# Mutational study of a minibinder against a flavin reductase

The target was flavin reductase from *Micromonospora coxensis*, possibly a single domain of the protein.

Target sequence: MVSGHLPRRPSWACRGCAEPWPCPAYRRRLRPAQQPLAVVVLTTQAVDAIRDLAEPPERVLRRFLWFTPLTEADCLAVLRSTGHA

Starting minibinder: NNLSEEQLLKISKILVEIVNKAIESKSKEDFEEFGEEKKDEVEKILEEAKKNPSKKSAVSGKTPKKVLKDLEFIMKEIVRKKQQ

Predicted complex (target, then binder):
């Protein structure tokens, strides 16, 4: 069985805690180094959720991504630290 | 997978910009040109990655082409919603 917090389709409830995905536990555990991949993954999940949920697409996108601390400034700072000119 | 950490970060930043613009825009006209420009930026990054593959895997369960397909879907749905 999957240990930890993962989404269940088509409800998009967390398999581990039953909270709406992305669940509070997942959001609390997301670290800065994980954010770029997480944004990509959450975006692709949001597309699936738009198909599954009868909700406006912008609402689903906000639900999946509102908590990512990737502001434009944060992204630029990470790029500079990895050698991006 | 061919994406480096730097390329992944650039793509993630662009995705956030598109999503934020989609949420903030009030009309199709406010969003559409911005969305297409940013999609083209993502496409360029992915094409560069194909030419110069990175050994480090960056995408869990998804390919770089899936990202473009998903972006195209998002843009179409947002434009459709804003026309209403």
């Amino acid at each position: 069985m999957v240990s930890g917090h993962l989404p269940r389709r088509p409800s998009w409830a967390c398999r581990g805690c039953a909270e709406p995905w992305p669940c509070p536990a997942y959001r609390r555990r997301l670290r800065p180094a994980q954010q770029p991949l997480a944004v990509v993954v959450l975006t692709t999940q949001a597309v699936d959720a738009i198909r599954d949920l009868a909700e406006p697409p912008e609402r689903v996108l906000r639900r999946f991504l509102w908590f990512t601390p990737l502001t434009e400034a944060d992204c630029l700072a990470v790029l500079r630290s990895t050698g991006h000119a | 997978n061919n994406l480096s950490e730097e390329q992944l970060l650039k793509i993630s930043k662009i995705l956030v910009e598109i999503v934020n613009k989609a949420i903030e825009s009030k009309s199709k006209e406010d969003f559409e040109e911005f969305g297409e420009e940013k999609k083209d930026e993502v496409e360029k990054i992915l094409e560069e990655a194909k030419k110069n593959p990175s050994k480090k895997s960056a995408v869990s369960g998804k390919t770089p082409k899936k990202v473009l397909k998903d972006l195209e879907f998002i843009m179409k749905e947002i434009v459709r919603k804003k026309q209403q």

All structures and changes in binding described here were predicted computationally, and none was measured.

## 1. Candidate I74A

The first mutation, I74A, shortened a side chain in the binder's third helix that had rested against target Val47 and Leu61. Swapping in alanine was predicted to leave binding about as strong, and the starting design was retained. Ala74 made no consistent contact, and the binder adopted another orientation. That arrangement may have offset the lost hydrophobic contact, so the tie did not show Ile74 to be dispensable in the original one.

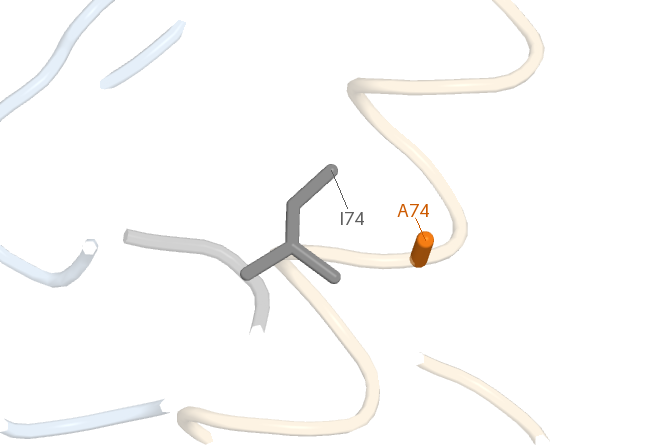
I74A, with the old binder overlaid on the new position and no target residue near enough to draw; close-ups show old side chains in gray, new ones in orange and target residues in blue. Dashes in these pictures mark polar contacts in a single prediction; some don't hold up in repeat predictions, and the text doesn't count them.

## 2. Candidate I78V

Binder Ile78, also in the third helix, lay against target Pro57 and Glu58. Under I78V, the predicted interface became stronger, and this candidate became the best design so far. Valine only grazed target Pro57, Glu58 and Leu61. Binder Asp70 gained a hydrogen bond to target Thr44, and the salt bridge to target Glu58 passed from binder Lys81 to Lys82. The smaller side chain may have let the helix settle into better polar pairings.

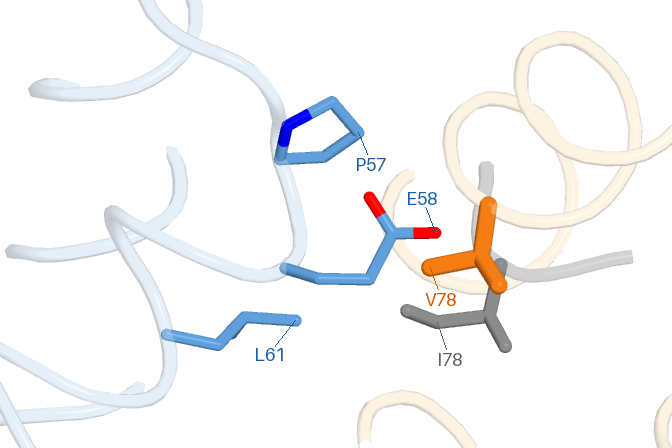
I78V beside target Pro57, Glu58 and Leu61.

## 3. Candidate S12K, K13A, K81R

In the binder's first helix, S12K replaced a serine touching target Pro36 and Val39, and K13A a lysine touching target Leu70 and Cys75. In the third, K81R replaced a lysine against target Pro56 and Pro57. The prediction placed the combination far below the best design so far. The binder docked differently, and none of the new residues held a stable contact. A long, charged lysine plausibly fitted poorly in the serine's nonpolar niche, although its effect was not isolated.

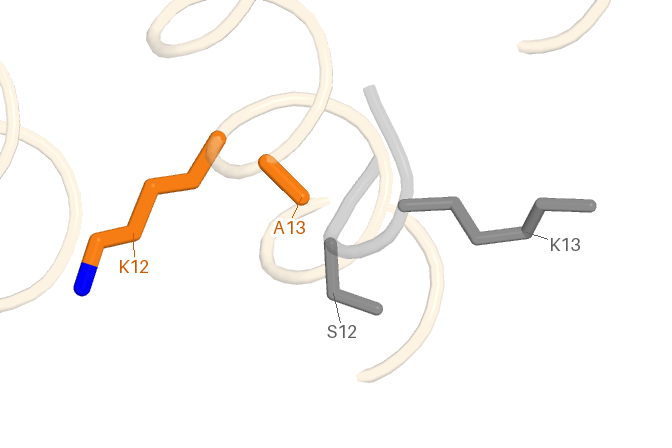
K13A and S12K, with the old binder overlaid on the new position and no target residue near enough to draw.

## 4. Candidate L8R, I23R, K81R

This candidate combined L8R and I23R in the first helix with K81R. Binder Leu8 had covered target Pro36 and Leu37, Ile23 had met target Arg62, and Lys81 had met target Pro56 and Pro57. With these mutations, the binder was predicted to hold the target far less firmly. No reliable bound arrangement emerged. Burying charge at position 8 and setting arginine against arginine at position 23 were both possible causes, but neither could be confirmed.

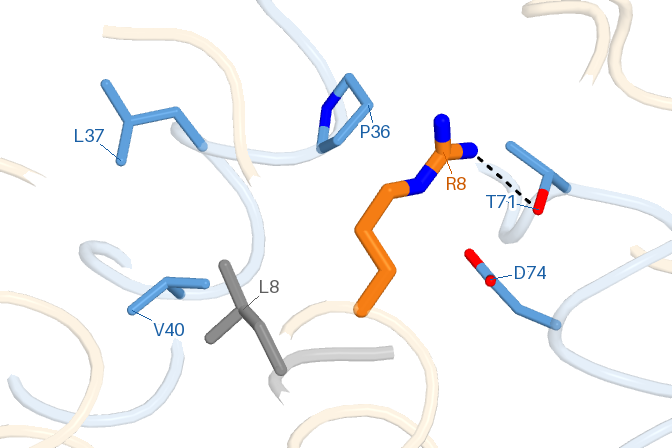
L8R with target Pro36, Leu37, Val40, Thr71 and Asp74.

## 5. Candidate F73M

Binder Phe73, in the third helix, lay across target Val47, Ile50 and Arg51. Swapping in F73M left a weaker predicted binder. Methionine found no lasting contact, and the binding mode changed. Although hydrophobic, its flexible chain probably could not replace the broad, rigid face of the ring.

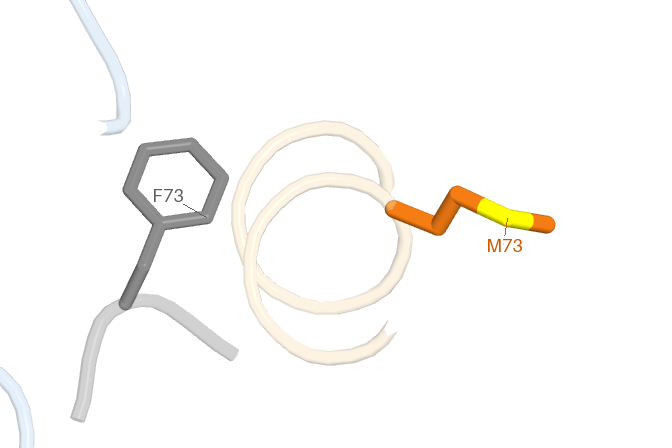
F73M, with the old binder overlaid on the new position and no target residue near enough to draw.

## 6. Candidate V67P

Binder Val67, in the third helix, made only glancing contact with target Val40. Under V67P, the modelled interface became weaker. Pro67 had no regular partner, and the binder sat differently on the target. So light a contact hardly explained the loss. More likely, proline, which cannot donate a backbone hydrogen bond, disturbed the helix carrying binder Asp70 and Phe73.

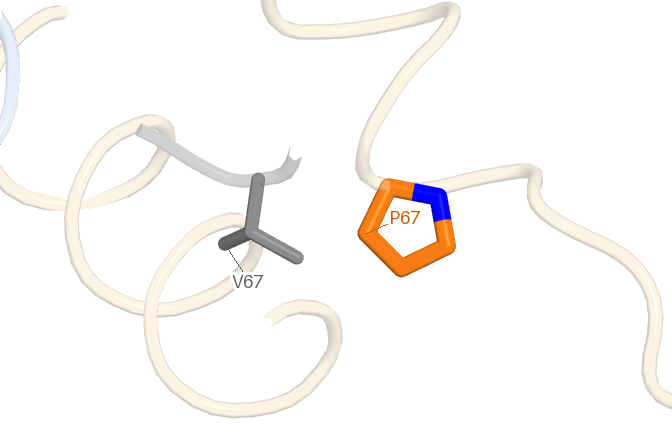
V67P, with the old binder overlaid on the new position and no target residue near enough to draw.

## 7. Candidate F73D

F73D returned to the binder ring that covered target Val47, Ile50 and Arg51. The computed ranking put it below the best design so far. The binder again changed orientation, and Asp73 formed no persistent contact, even with target Arg51. Together with the methionine result, this suggested that the patch favored a broad nonpolar surface over either a flexible chain or a complementary charge.

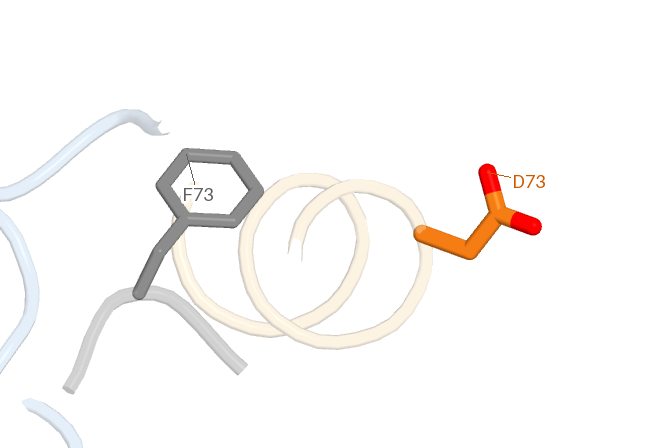
F73D, with the old binder overlaid on the new position and no target residue near enough to draw.

## 8. Candidate L15A

Binder Leu15, in the first helix, nestled against target Val39, Val40 and Thr43. With L15A, the binder held the target far less firmly in the prediction. Alanine reached only Thr43, and the binder shifted: its Leu8 lost target Pro36 and Leu37, and its Ser12 lost Pro36. Hydrophobic bulk at position 15 therefore appeared to seat the neighboring turns of the helix as well.

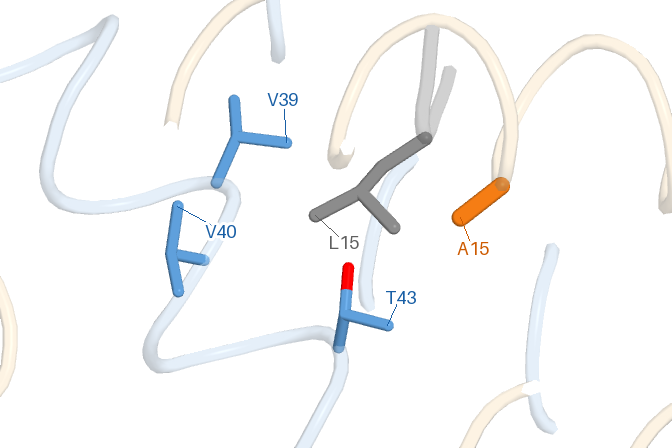
L15A beside target Val39, Val40 and Thr43.

## 9. Candidate L9G, A22L, K62D

L9G removed a first-helix side chain touching target Pro36, Val78 and Leu79. It came with A22L, where alanine had brushed target Glu58, and K62D, at a loop position with no regular contact. Swapping in all three was predicted to weaken binding. Gly9 only skimmed target Pro36, and Leu22 lightly met target Glu58 and Leu61, while Asp62 stayed unengaged.

The binder shifted, its Lys66 gaining a salt bridge to target Asp48. However, binder Asp70 lost its hydrogen bond and approached the like charge of Asp48, while binder Leu15 and Ile74 lost target Val39 and Leu61, respectively. Glycine, which offers no side chain and destabilizes helices, was a plausible but unproven contributor.

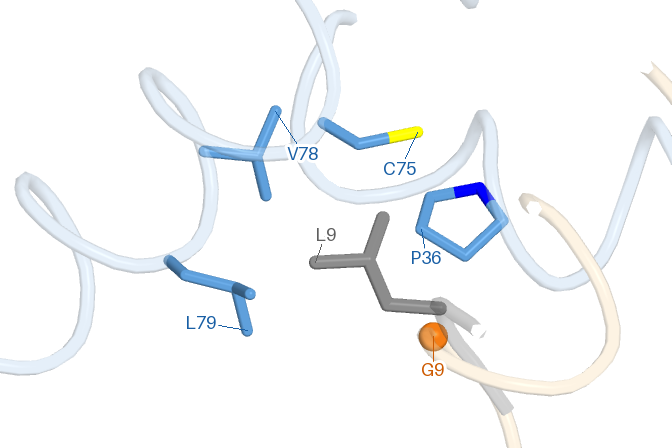
L9G with target Pro36, Cys75, Val78 and Leu79.

## 10. Candidate V59W

Val59, in a binder loop, lay in faint contact with target Leu37. Under V59W, the predicted interface became much weaker. Tryptophan engaged target Leu37 and Val40, and binder Lys13 and Lys66 gained salt bridges to target Glu72 and Asp48. Yet binder Leu15 lost target Val39, Ile74 lost target Leu61, and Asp70 lost its hydrogen bond to target Thr44. The bulky ring may have gained peripheral contact at the expense of the central fit.

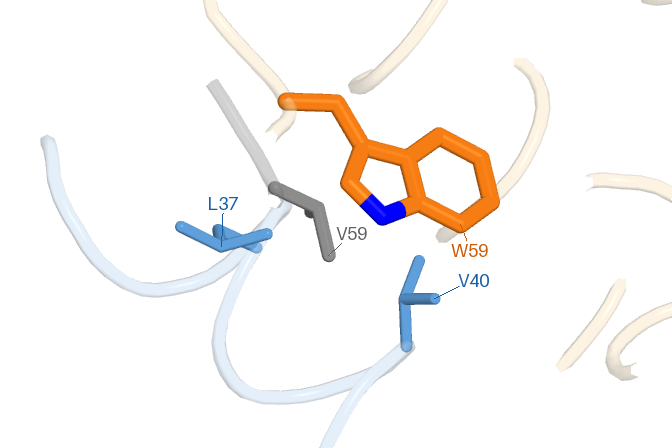
V59W beside target Leu37 and Val40.

## 11. Candidate L9F, S12D, V67A

L9F and S12D altered the first helix, where Leu9 met target Pro36, Val78 and Leu79, and Ser12 met target Pro36 and Val39. V67A shortened the valine near target Val40. The prediction ranked this candidate far below the best design so far. The binder moved to another surface, with Phe9 against target Leu6 and Arg15, and Asp12 against target Pro7 and salt-bridged to target Arg9. Ala67 was unengaged. Charge at position 12 was again a suspect, though again not tested alone.

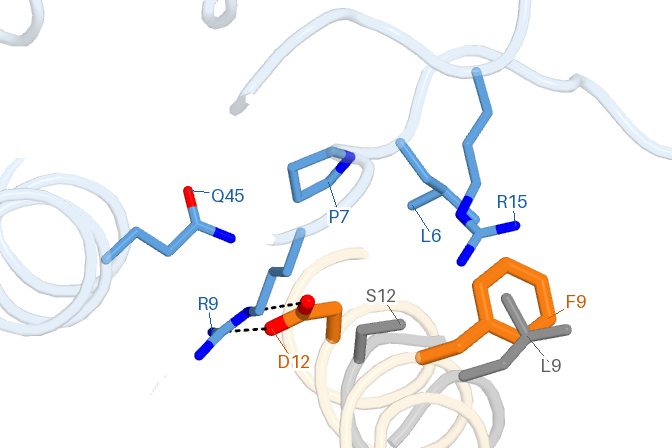
L9F and S12D with target Leu6, Pro7, Arg9, Arg15 and Gln45, the old binder being overlaid on the new position.

## 12. Candidate E6K, L15I, K81S

E6K changed a first-helix residue with no consistent contact, L15I the leucine against target Val39, Val40 and Thr43, and K81S the lysine against target Pro56 and Pro57. With these mutations, the binder was predicted to hold the target more firmly, and all three were carried forward. Lys6 brushed target Leu79, and Ile15 kept target Val39 and Thr43. Ser81 retained target Pro57 and added a hydrogen bond to target Glu58. That bond, alongside preserved hydrophobic bulk at position 15, may have helped, but credit could not be assigned to any one mutation.

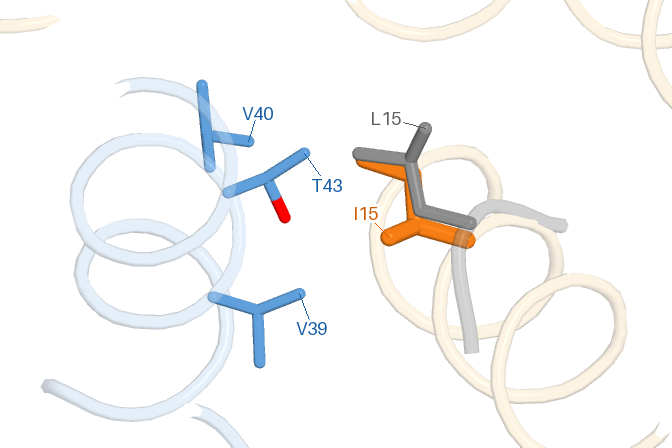
L15I beside target Val39, Val40 and Thr43.

## 13. Candidate K62Q

In the updated design, binder loop residue Lys62 just reached target Val41. Swapping in K62Q left an equally good predicted binder, and the mutation was not adopted. Glutamine lay against target Val40 and hydrogen-bonded to target Thr44, while binder Val16 and Val59 gained contact with target Pro69 and Leu37, respectively. The contacts did not explain why these additions brought no benefit.

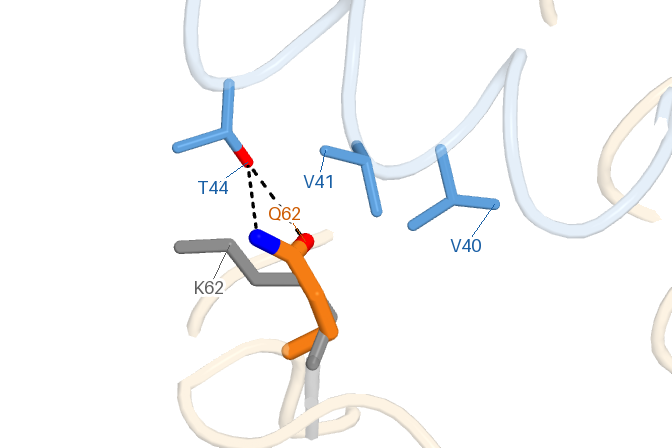
K62Q with target Val40, Val41 and Thr44.

## 14. Candidate L9F

L9F was next tested alone, replacing a leucine that now touched target Pro36, Cys75 and Leu79. Under this mutation, the modelled interface became neither stronger nor weaker, and leucine was kept. The ring retained target Pro36 and Cys75 and exchanged Leu79 for Leu70. The site seemed to accept either large hydrophobic residue. This pointed toward S12D or V67A in the eleventh candidate's decline, although the background design had since changed.

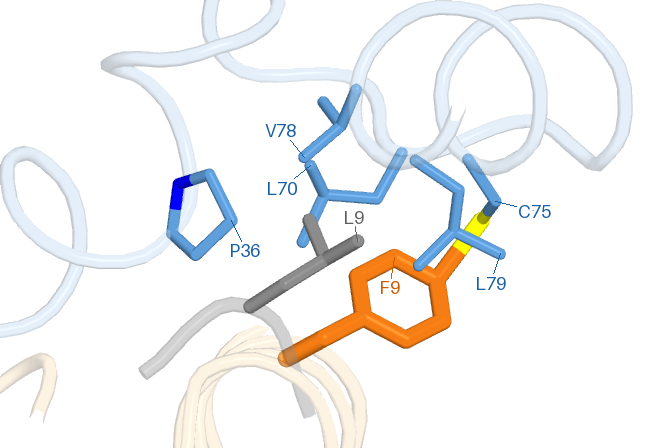
L9F with target Pro36, Leu70, Cys75, Val78 and Leu79.

## 15. Candidate K13F, D70Q, V78Y

K13F replaced a first-helix lysine grazing target Leu70. In the third helix, D70Q replaced the aspartate that touched target Val47 and hydrogen-bonded to target Thr44, and V78Y the valine lightly meeting target Pro57, Glu58 and Leu61. The computed ranking placed the combination below the best design so far. The binder reoriented, leaving Phe13 without a partner, Gln70 skimming target Val78 and Tyr78 skimming target Arg62. Losing the hydrogen bond or crowding position 78 could each have contributed.

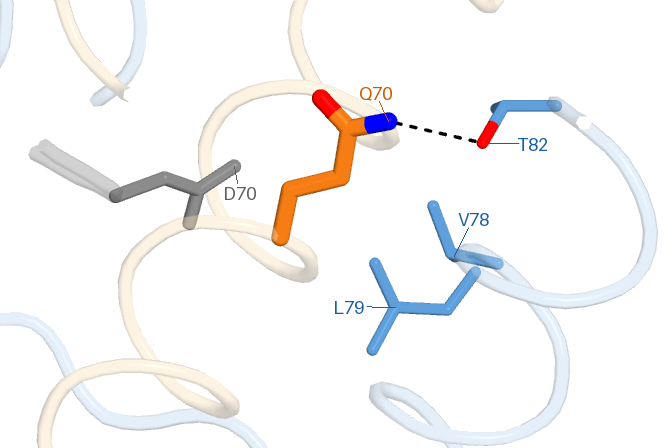
D70Q with target Val78, Leu79 and Thr82, the old binder being overlaid on the new position.

## 16. Candidate I15F, E77L, K82E

I15F enlarged the first-helix residue against target Val39 and Thr43. In the third helix, E77L replaced a glutamate resting on target Pro57, and K82E reversed the charge paired with target Glu58. With these mutations, the binder's predicted hold was far weaker. It docked differently, though Phe15 still met target Val39, Val40 and Thr43. Leu77 lost contact, and Glu82 only brushed target Arg62 and Trp66. Turning a salt bridge into a repulsion was a likely cause, but the other mutations could not be excluded.

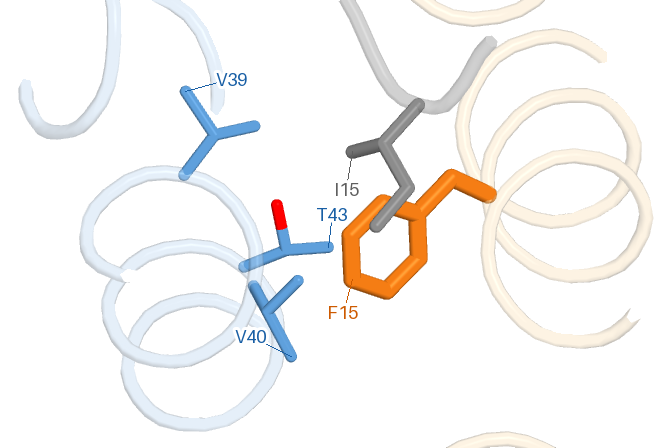
I15F beside target Val39, Val40 and Thr43.

## The best design and the target's preferences

The best design overall was the twelfth candidate, carrying E6K, L15I, I78V and K81S. It had a confidently modelled interface and was predicted to bind far better than the starting design.

Final sequence: NNLSEKQLLKISKIIVEIVNKAIESKSKEDFEEFGEEKKDEVEKILEEAKKNPSKKSAVSGKTPKKVLKDLEFIMKEVVRSKQQ

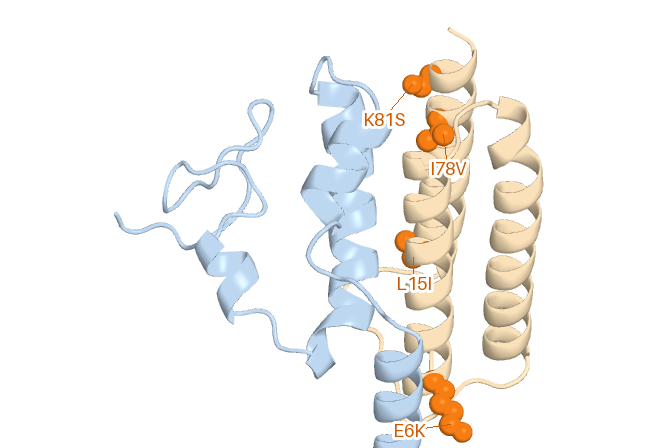
The final complex, with the target in pale blue, the binder in pale orange and side chains differing from the start as orange spheres.

The predictions favored two binder helices laid across a largely nonpolar surface. On the first, they favored hydrophobic residues at positions 8 and 9 around target Pro36, a small uncharged residue at 12, and leucine or isoleucine at 15 against target Val39 and Thr43. Binder Val16, Val19 and Ile23 extended this face toward target Leu61, Leu65 and Arg62, but were never varied alone.

On the third helix, the predictions favored phenylalanine at 73 over target Val47, Ile50 and Arg51, with Ile74 alongside and a compact valine at 78. Polar contacts completed the preferred design: binder Asp70 with target Thr44, and binder Ser81 and Lys82 with target Glu58.

The predictions disfavored alanine at binder position 15, proline at 67, methionine or aspartate at 73, and tryptophan at loop position 59. More tentatively, since the evidence came from combined mutations, they argued against charge at 8 or 12, glycine at 9, arginine at 23, a large ring at 78 and an acid at 82. Added contacts did not in themselves improve predicted binding, and the favored designs kept both helices seated.